Engineer: A lone methionine lies among the aliphatic and acidic side chains of a mostly helical site on our target, a nucleotidyltransferase.

The target sequence is: MPKDDLFYVGHMLDKAQETLSLVHEKTRQDYDRDTVLRLALTHLIQVIGEAARRVSPPFRERYPEIPWDAIAGMRNKIVHDYMDVDEDIVWDSVAHELPLLVEELKRIVPSENS

The starting nanobody is: EVQLVESGGGLVQPGGSLTLSCAASGFTLRIYDMAWYRQAPGKKRELVAYIDDGGSTDYMDSVKGRFTISRDNAKNSVYLQMNSLRAEDTAVYYCAKGPLWDPGPPGGFRIYWGQGTLVTVSS

Folding the sequences together gives this model.
Amino acid sequence: MPKDDLFYVGHMLDKAQETLSLVHEKTRQDYDRDTVLRLALTHLIQVIGEAARRVSPPFRERYPEIPWDAIAGMRNKIVHDYMDVDEDIVWDSVAHELPLLVEELKRIVPSENS
Amino acid sequence: EVQLVESGGGLVQPGGSLTLSCAASGFTLRIYDMAWYRQAPGKKRELVAYIDDGGSTDYMDSVKGRFTISRDNAKNSVYLQMNSLRAEDTAVYYCAKGPLWDPGPPGGFRIYWGQGTLVTVSS
């Protein structure tokens, strides 16, 4: 496996954990009312998608439990036409999918202390 | 917090009709693909009908032309209209939701299920 794959997977994990910390104990109503949070989550999900797009196909085949194509295509799914963001998709991705992704990514990324 | 509550099952004669309802909560129905499954005693749970977030539908062959899946995103509800019911349609019917990040019909890594509603087709 190319060393670059673990770099990109580590980046996915770091950004996913950052995203979850930003929404800690927040609701959809909090998200709707906070323009800064909406922009941050939209950006962070796209960064995670870009990192996933750079993970090699052989690595993706080794970990089929991770929805690589859905993650890599997230920009196209959340941005329609001219910068039109689908806020339902952004929020539900963070609230319902990202925690599961973090658990899968933790199983892949080696611990620096072990 | 994801909940799917099925209702509308019951006892019906062959050739009869029933409407099943699925009340969803804890997620935004609009953006998810949804399905109905059924399980007869001693049988494997099987996909009956599927509806994507754009309203496109698909059905198992034995129910085509008799069953119609629909969604009402404003009411957070999915429906299964069952017409021309047959004895072989007797089963517990389940509403199903897959993860947002699992394209296509629910059947991937994680499926949320309701508790089911029993449909009995008998003379």

How do they meet?

Analyst: Every structure and binding outcome here comes from prediction, with nothing measured. Numbering is sequential along each chain, without an antibody scheme. The binder's CDR1 loop faces target D86, D88, I89 and D92, while CDR3 covers the patch around target M74.

Engineer: The first mutant is W101I/F109E, in CDR3. Binder W101 rests against target P67, A70, I71, M74, S93, E97, L98 and L101, with a hydrogen bond to S93 and a backbone one to E97. Binder F109 leans on target E65. What happens?

Analyst: Predicted binding is greatly reduced, and no reliable pose emerges. Losing the indole ring or bringing an acid near target E65 could each contribute.

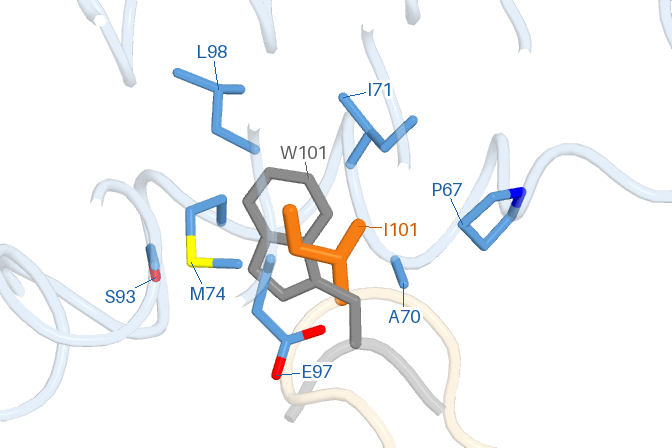
Binder W101I is shown near target I71, M74 and S93, with the old side chain gray, the new one orange and target residues blue. Here and below, any dashes link polar atoms that lie close in one sampled model; a bond that most other predictions lack is treated as absent in the text.

Engineer: What about T28Y/F109K? Binder T28, in CDR1, touches target D88, and F109 touches target E65.

Analyst: Predicted binding is essentially unchanged. Y28 keeps the D88 contact and hydrogen-bonds to target R28, K109 only grazes E65, and binder D53 gains a salt bridge to target K77. New contacts need not bring a net gain, and the starting design remains the current lead.

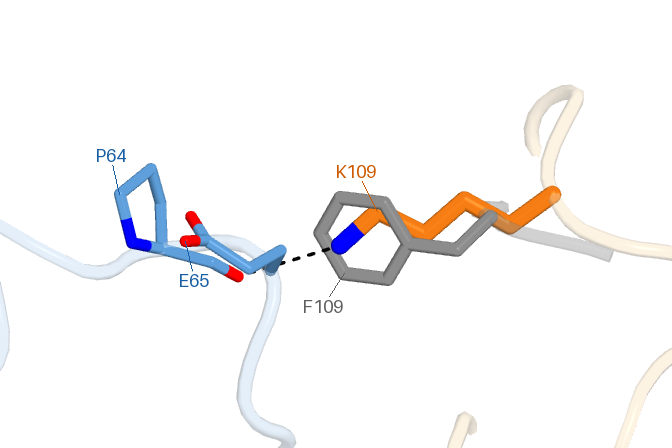
Binder F109K is shown beside target P64 and E65.

Engineer: W101I/F109Y replaces the tryptophan by target M74 and adds a hydroxyl to the ring on target E65. How does it fare?

Analyst: It is far inferior by the score, with no dependable placement. Position 109 stays aromatic here, so suspicion falls on W101I, though the pair doesn't isolate it.

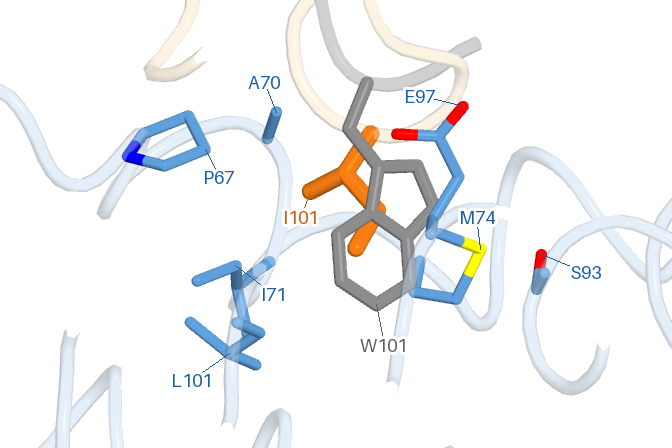
Binder W101I is shown among target P67, M74 and L101.

Engineer: Next is T28N/L100Y. Binder T28 meets target D88. Binder L100, in CDR3, lies against target I89, D92, S93 and E97, and its backbone hydrogen-bonds to E97.

Analyst: The predicted effect is strongly negative, and the pose is uncertain. Tyrosine may be too bulky for the leucine's space, but T28N could share the blame.

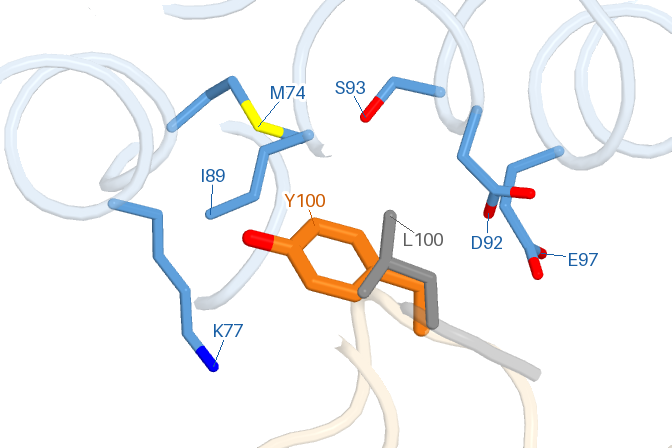
Binder L100Y is shown with target M74, I89, D92 and S93.

Engineer: And L100S alone, putting a small polar group where leucine meets target I89?

Analyst: It is predicted to bind much worse, without a convincing pose. Serine probably gives up the nonpolar surface that covers I89.

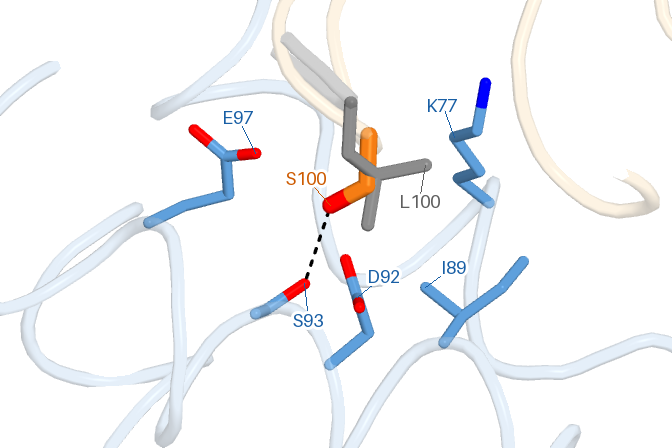
Binder L100S is shown near target I89, D92 and S93.

Engineer: L100Q offers a longer side chain to that same patch around target I89 and D92. What follows?

Analyst: Predicted binding is sharply reduced, and the binder has no clear placement. Reach alone seems insufficient, perhaps because burying an amide is costly without hydrogen-bond partners.

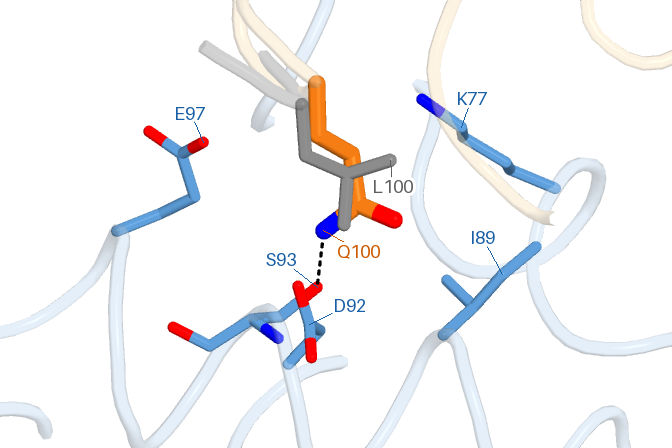
Binder L100Q is shown alongside target I89, D92 and E97.

Engineer: What does W101I do by itself, where the indole meets target I71, M74 and S93?

Analyst: It is predicted to diminish binding severely, leaving no trustworthy pose. This change alone could therefore account for both earlier pairs containing it. Isoleucine is hydrophobic, but it likely cannot fill the indole's space, and its side chain cannot hydrogen-bond to S93.

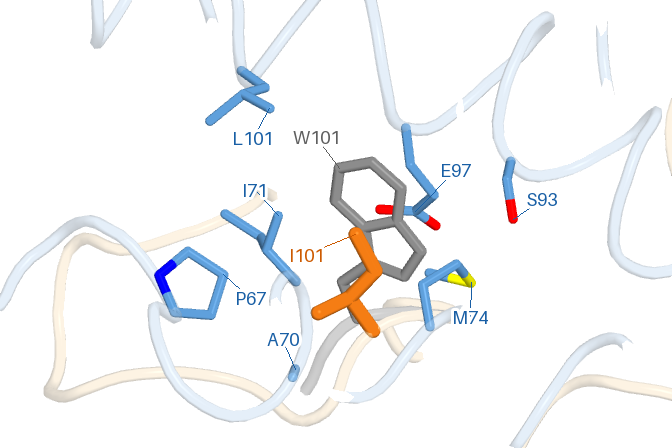
Binder W101I is shown with target A70, I71 and S93.

Engineer: W101F/R110A puts a smaller aromatic by target M74 and trims the CDR3 arginine that rests on the target's own L100. What is the result?

Analyst: The mutant is far inferior by the score, and its pose is unresolved. Phenylalanine lacks the indole's breadth and its NH donor, but the missing arginine could equally be responsible.

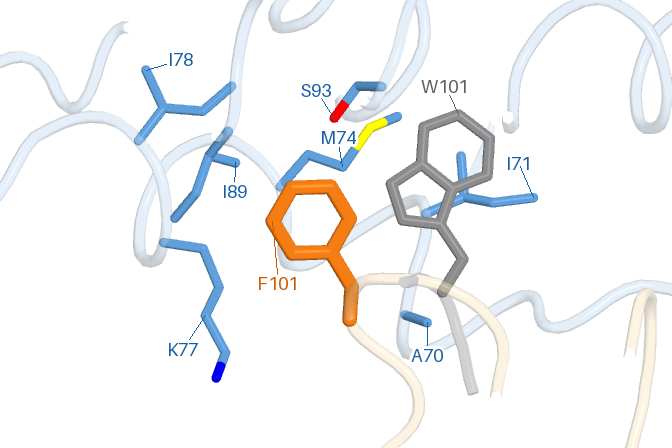
Binder W101F is shown amid target I71, M74, I78 and I89.

Engineer: Consider Y32F/F109Y. Binder Y32, in CDR1, touches and hydrogen-bonds to target D92, while F109 sits against target E65.

Analyst: This mutant is predicted to bind better and becomes the current lead, carrying both changes forward. F32 only brushes D92, and Y109 has no lasting target contact. Elsewhere, binder D53 in CDR2 gains a salt bridge to target K77, and binder R110 now pairs with target E97. The D53 bridge also appears in T28Y/F109K without benefit, so the contacts don't clearly explain the gain, and neither change can take sole credit.

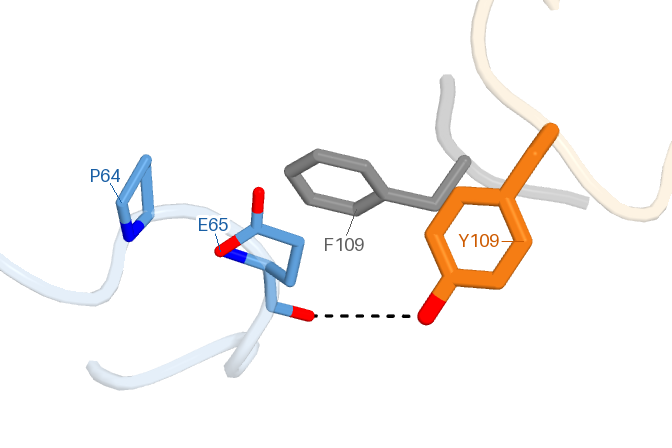
Binder F109Y is shown next to target P64 and E65.

Engineer: On that lead, L100V shortens the binder leucine that touches target I89, D92 and E97. How does it compare?

Analyst: The predicted effect is large and negative, with no settled pose. Valine stays nonpolar but may fall short of the surface leucine reaches.

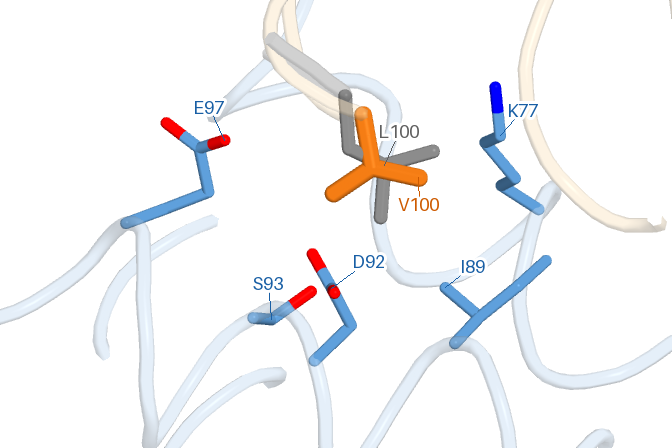
Binder L100V is shown facing target I89, D92 and E97.

Engineer: What about R110M? The arginine forms a salt bridge with target E97 and lies along target L100.

Analyst: Predicted binding is heavily reduced, and no pose is credible. Methionine keeps a long, flexible chain but has no charge, which suggests the pairing with E97 matters.

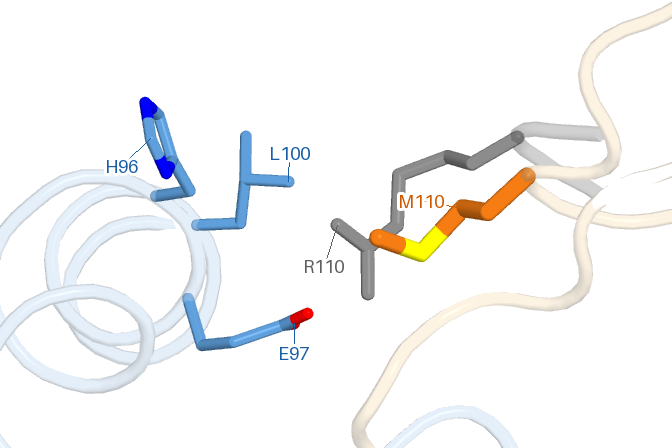
Binder R110M is laid onto the earlier design's pose, beside target H96, E97 and L100.

Engineer: L100I swaps the binder leucine against target I89, D92 and E97 for its isomer. What does that do?

Analyst: It is predicted to bind far worse, with no reliable placement. Size and hydrophobicity hardly change, so shape is the likely issue. Like valine, isoleucine branches next to the backbone, which might disturb the fit or the backbone hydrogen bond to target E97.

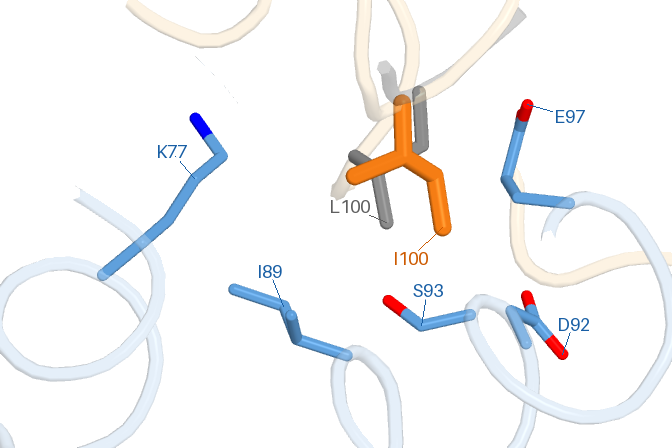
Binder L100I is shown close to target I89, S93 and E97.

Engineer: Now take W101I/P106G. The tryptophan still sits by target M74, while binder P106, in CDR3, makes no consistent target contact.

Analyst: By the score it is much inferior, and the pose is undetermined. Losing the indole is probably enough. Glycine may also loosen the loop, but that effect can't be separated.

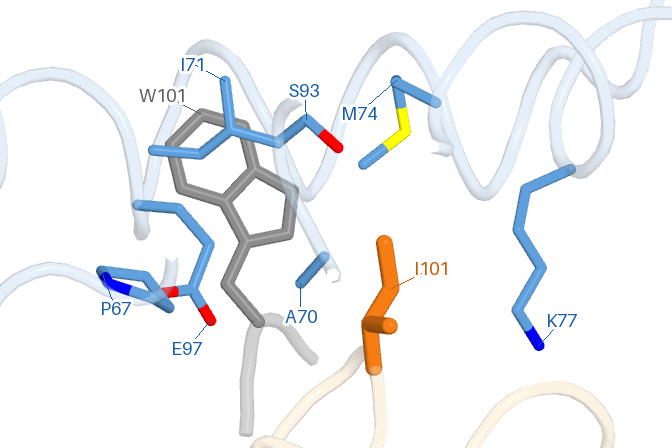
Binder W101I is overlaid on the earlier design's pose, near target I71, M74 and S93.

Engineer: And P106G/R110M, combining that proline change with replacement of the arginine on target E97 and L100?

Analyst: The pair is predicted to diminish binding greatly, with no firm pose. It resembles R110M alone, so it tells us little about the proline.

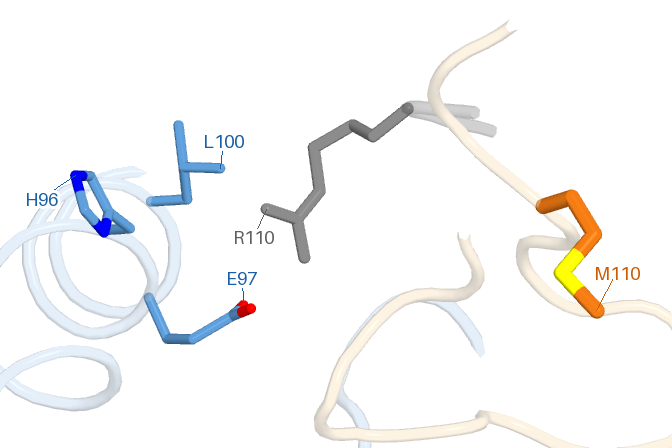
Binder R110M is superimposed on the earlier design's pose, with target H96, E97 and L100.

Engineer: D102Y changes a CDR3 aspartate that has no stable contact with the target. How does it turn out?

Analyst: It is predicted to boost binding, and joins Y32F/F109Y in the current lead. Y102 rests on target P67 and hydrogen-bonds to the backbone of target E65, while binder R110 gains a hydrogen bond to the backbone of target H96. Aromatic rings pack well against proline, so tyrosine plausibly extends the interface. Removing a negative charge near an acidic surface may help too.

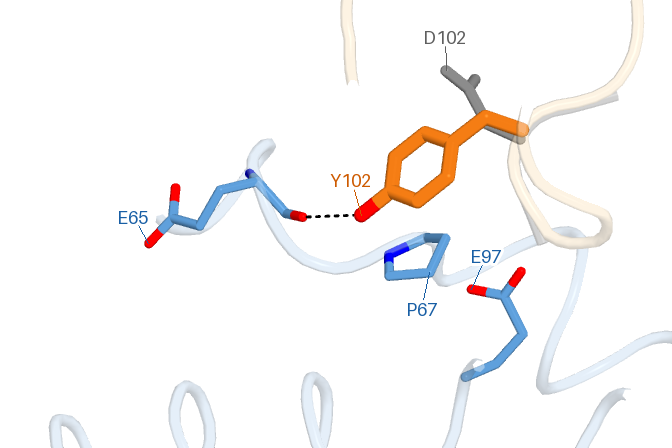
Binder D102Y is shown with target E65, P67 and E97.

Engineer: What does R110M do in this background, where the arginine engages target H96, E97 and L100?

Analyst: The predicted effect is strongly negative, and the placement is unreliable. Methionine can supply neither the salt bridge nor arginine's hydrogen-bond donors, which likely explains the loss.

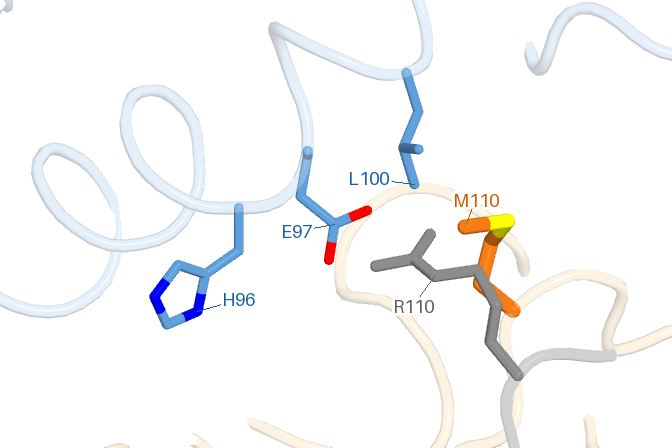
Binder R110M is shown by target H96, E97 and L100.

Engineer: And W101I with Y102 next door? The tryptophan still spans target P67 through M74 and S93 through L101.

Analyst: Predicted binding is greatly reduced, with no well-defined pose. The neighboring tyrosine apparently cannot make up for the missing indole.

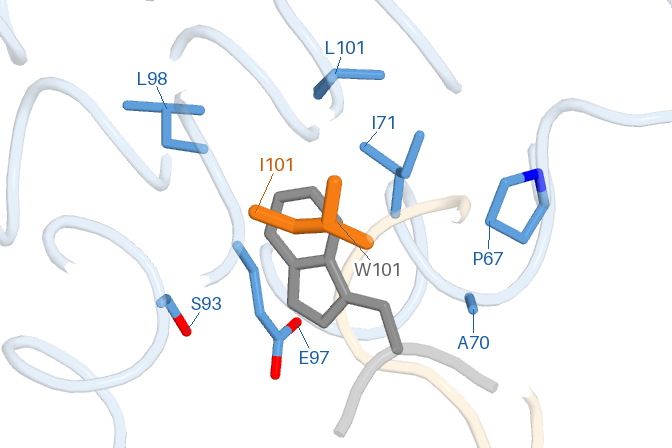
Binder W101I is shown among target P67, I71, S93 and L98.

Engineer: Which design is best overall?

Analyst: Y32F/D102Y/F109Y is far superior to the start by the score, and its predicted interface is moderately confident.

Its sequence is: EVQLVESGGGLVQPGGSLTLSCAASGFTLRIFDMAWYRQAPGKKRELVAYIDDGGSTDYMDSVKGRFTISRDNAKNSVYLQMNSLRAEDTAVYYCAKGPLWYPGPPGGYRIYWGQGTLVTVSS

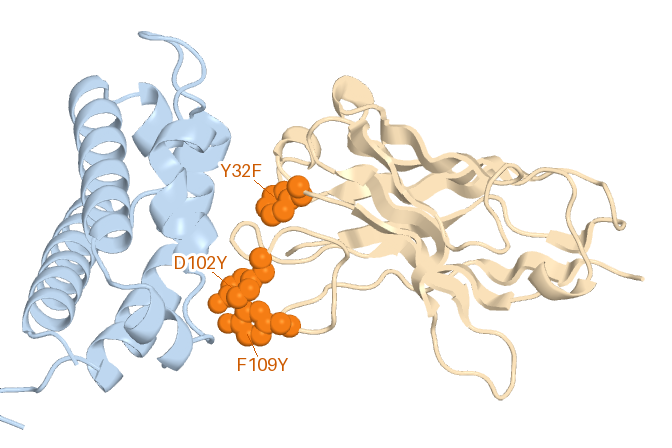
The final complex is shown with the target pale blue, the binder pale orange and the side chains of Y32F/D102Y/F109Y as orange spheres.

Engineer: So what does this target want from a binder?

Analyst: The predictions favor an interface carried by CDR3: tryptophan at 101 for the hydrophobic patch around target M74, leucine at 100 against target I89, tyrosine at 102 on target P67, and arginine at 110 paired with target E97. Around that core, binder R30 pairs with target D86 and D88, binder I31 touches target I89, and binder D53 pairs with target K77, though no mutant tests those positions. Binder F32 and Y109 are favored as a pair.

They disfavor isoleucine at 101, methionine at 110, and polar or beta-branched replacements at 100. Hydrophobicity alone appears insufficient here, since the modelled site also calls for matching shape and well-placed polar groups.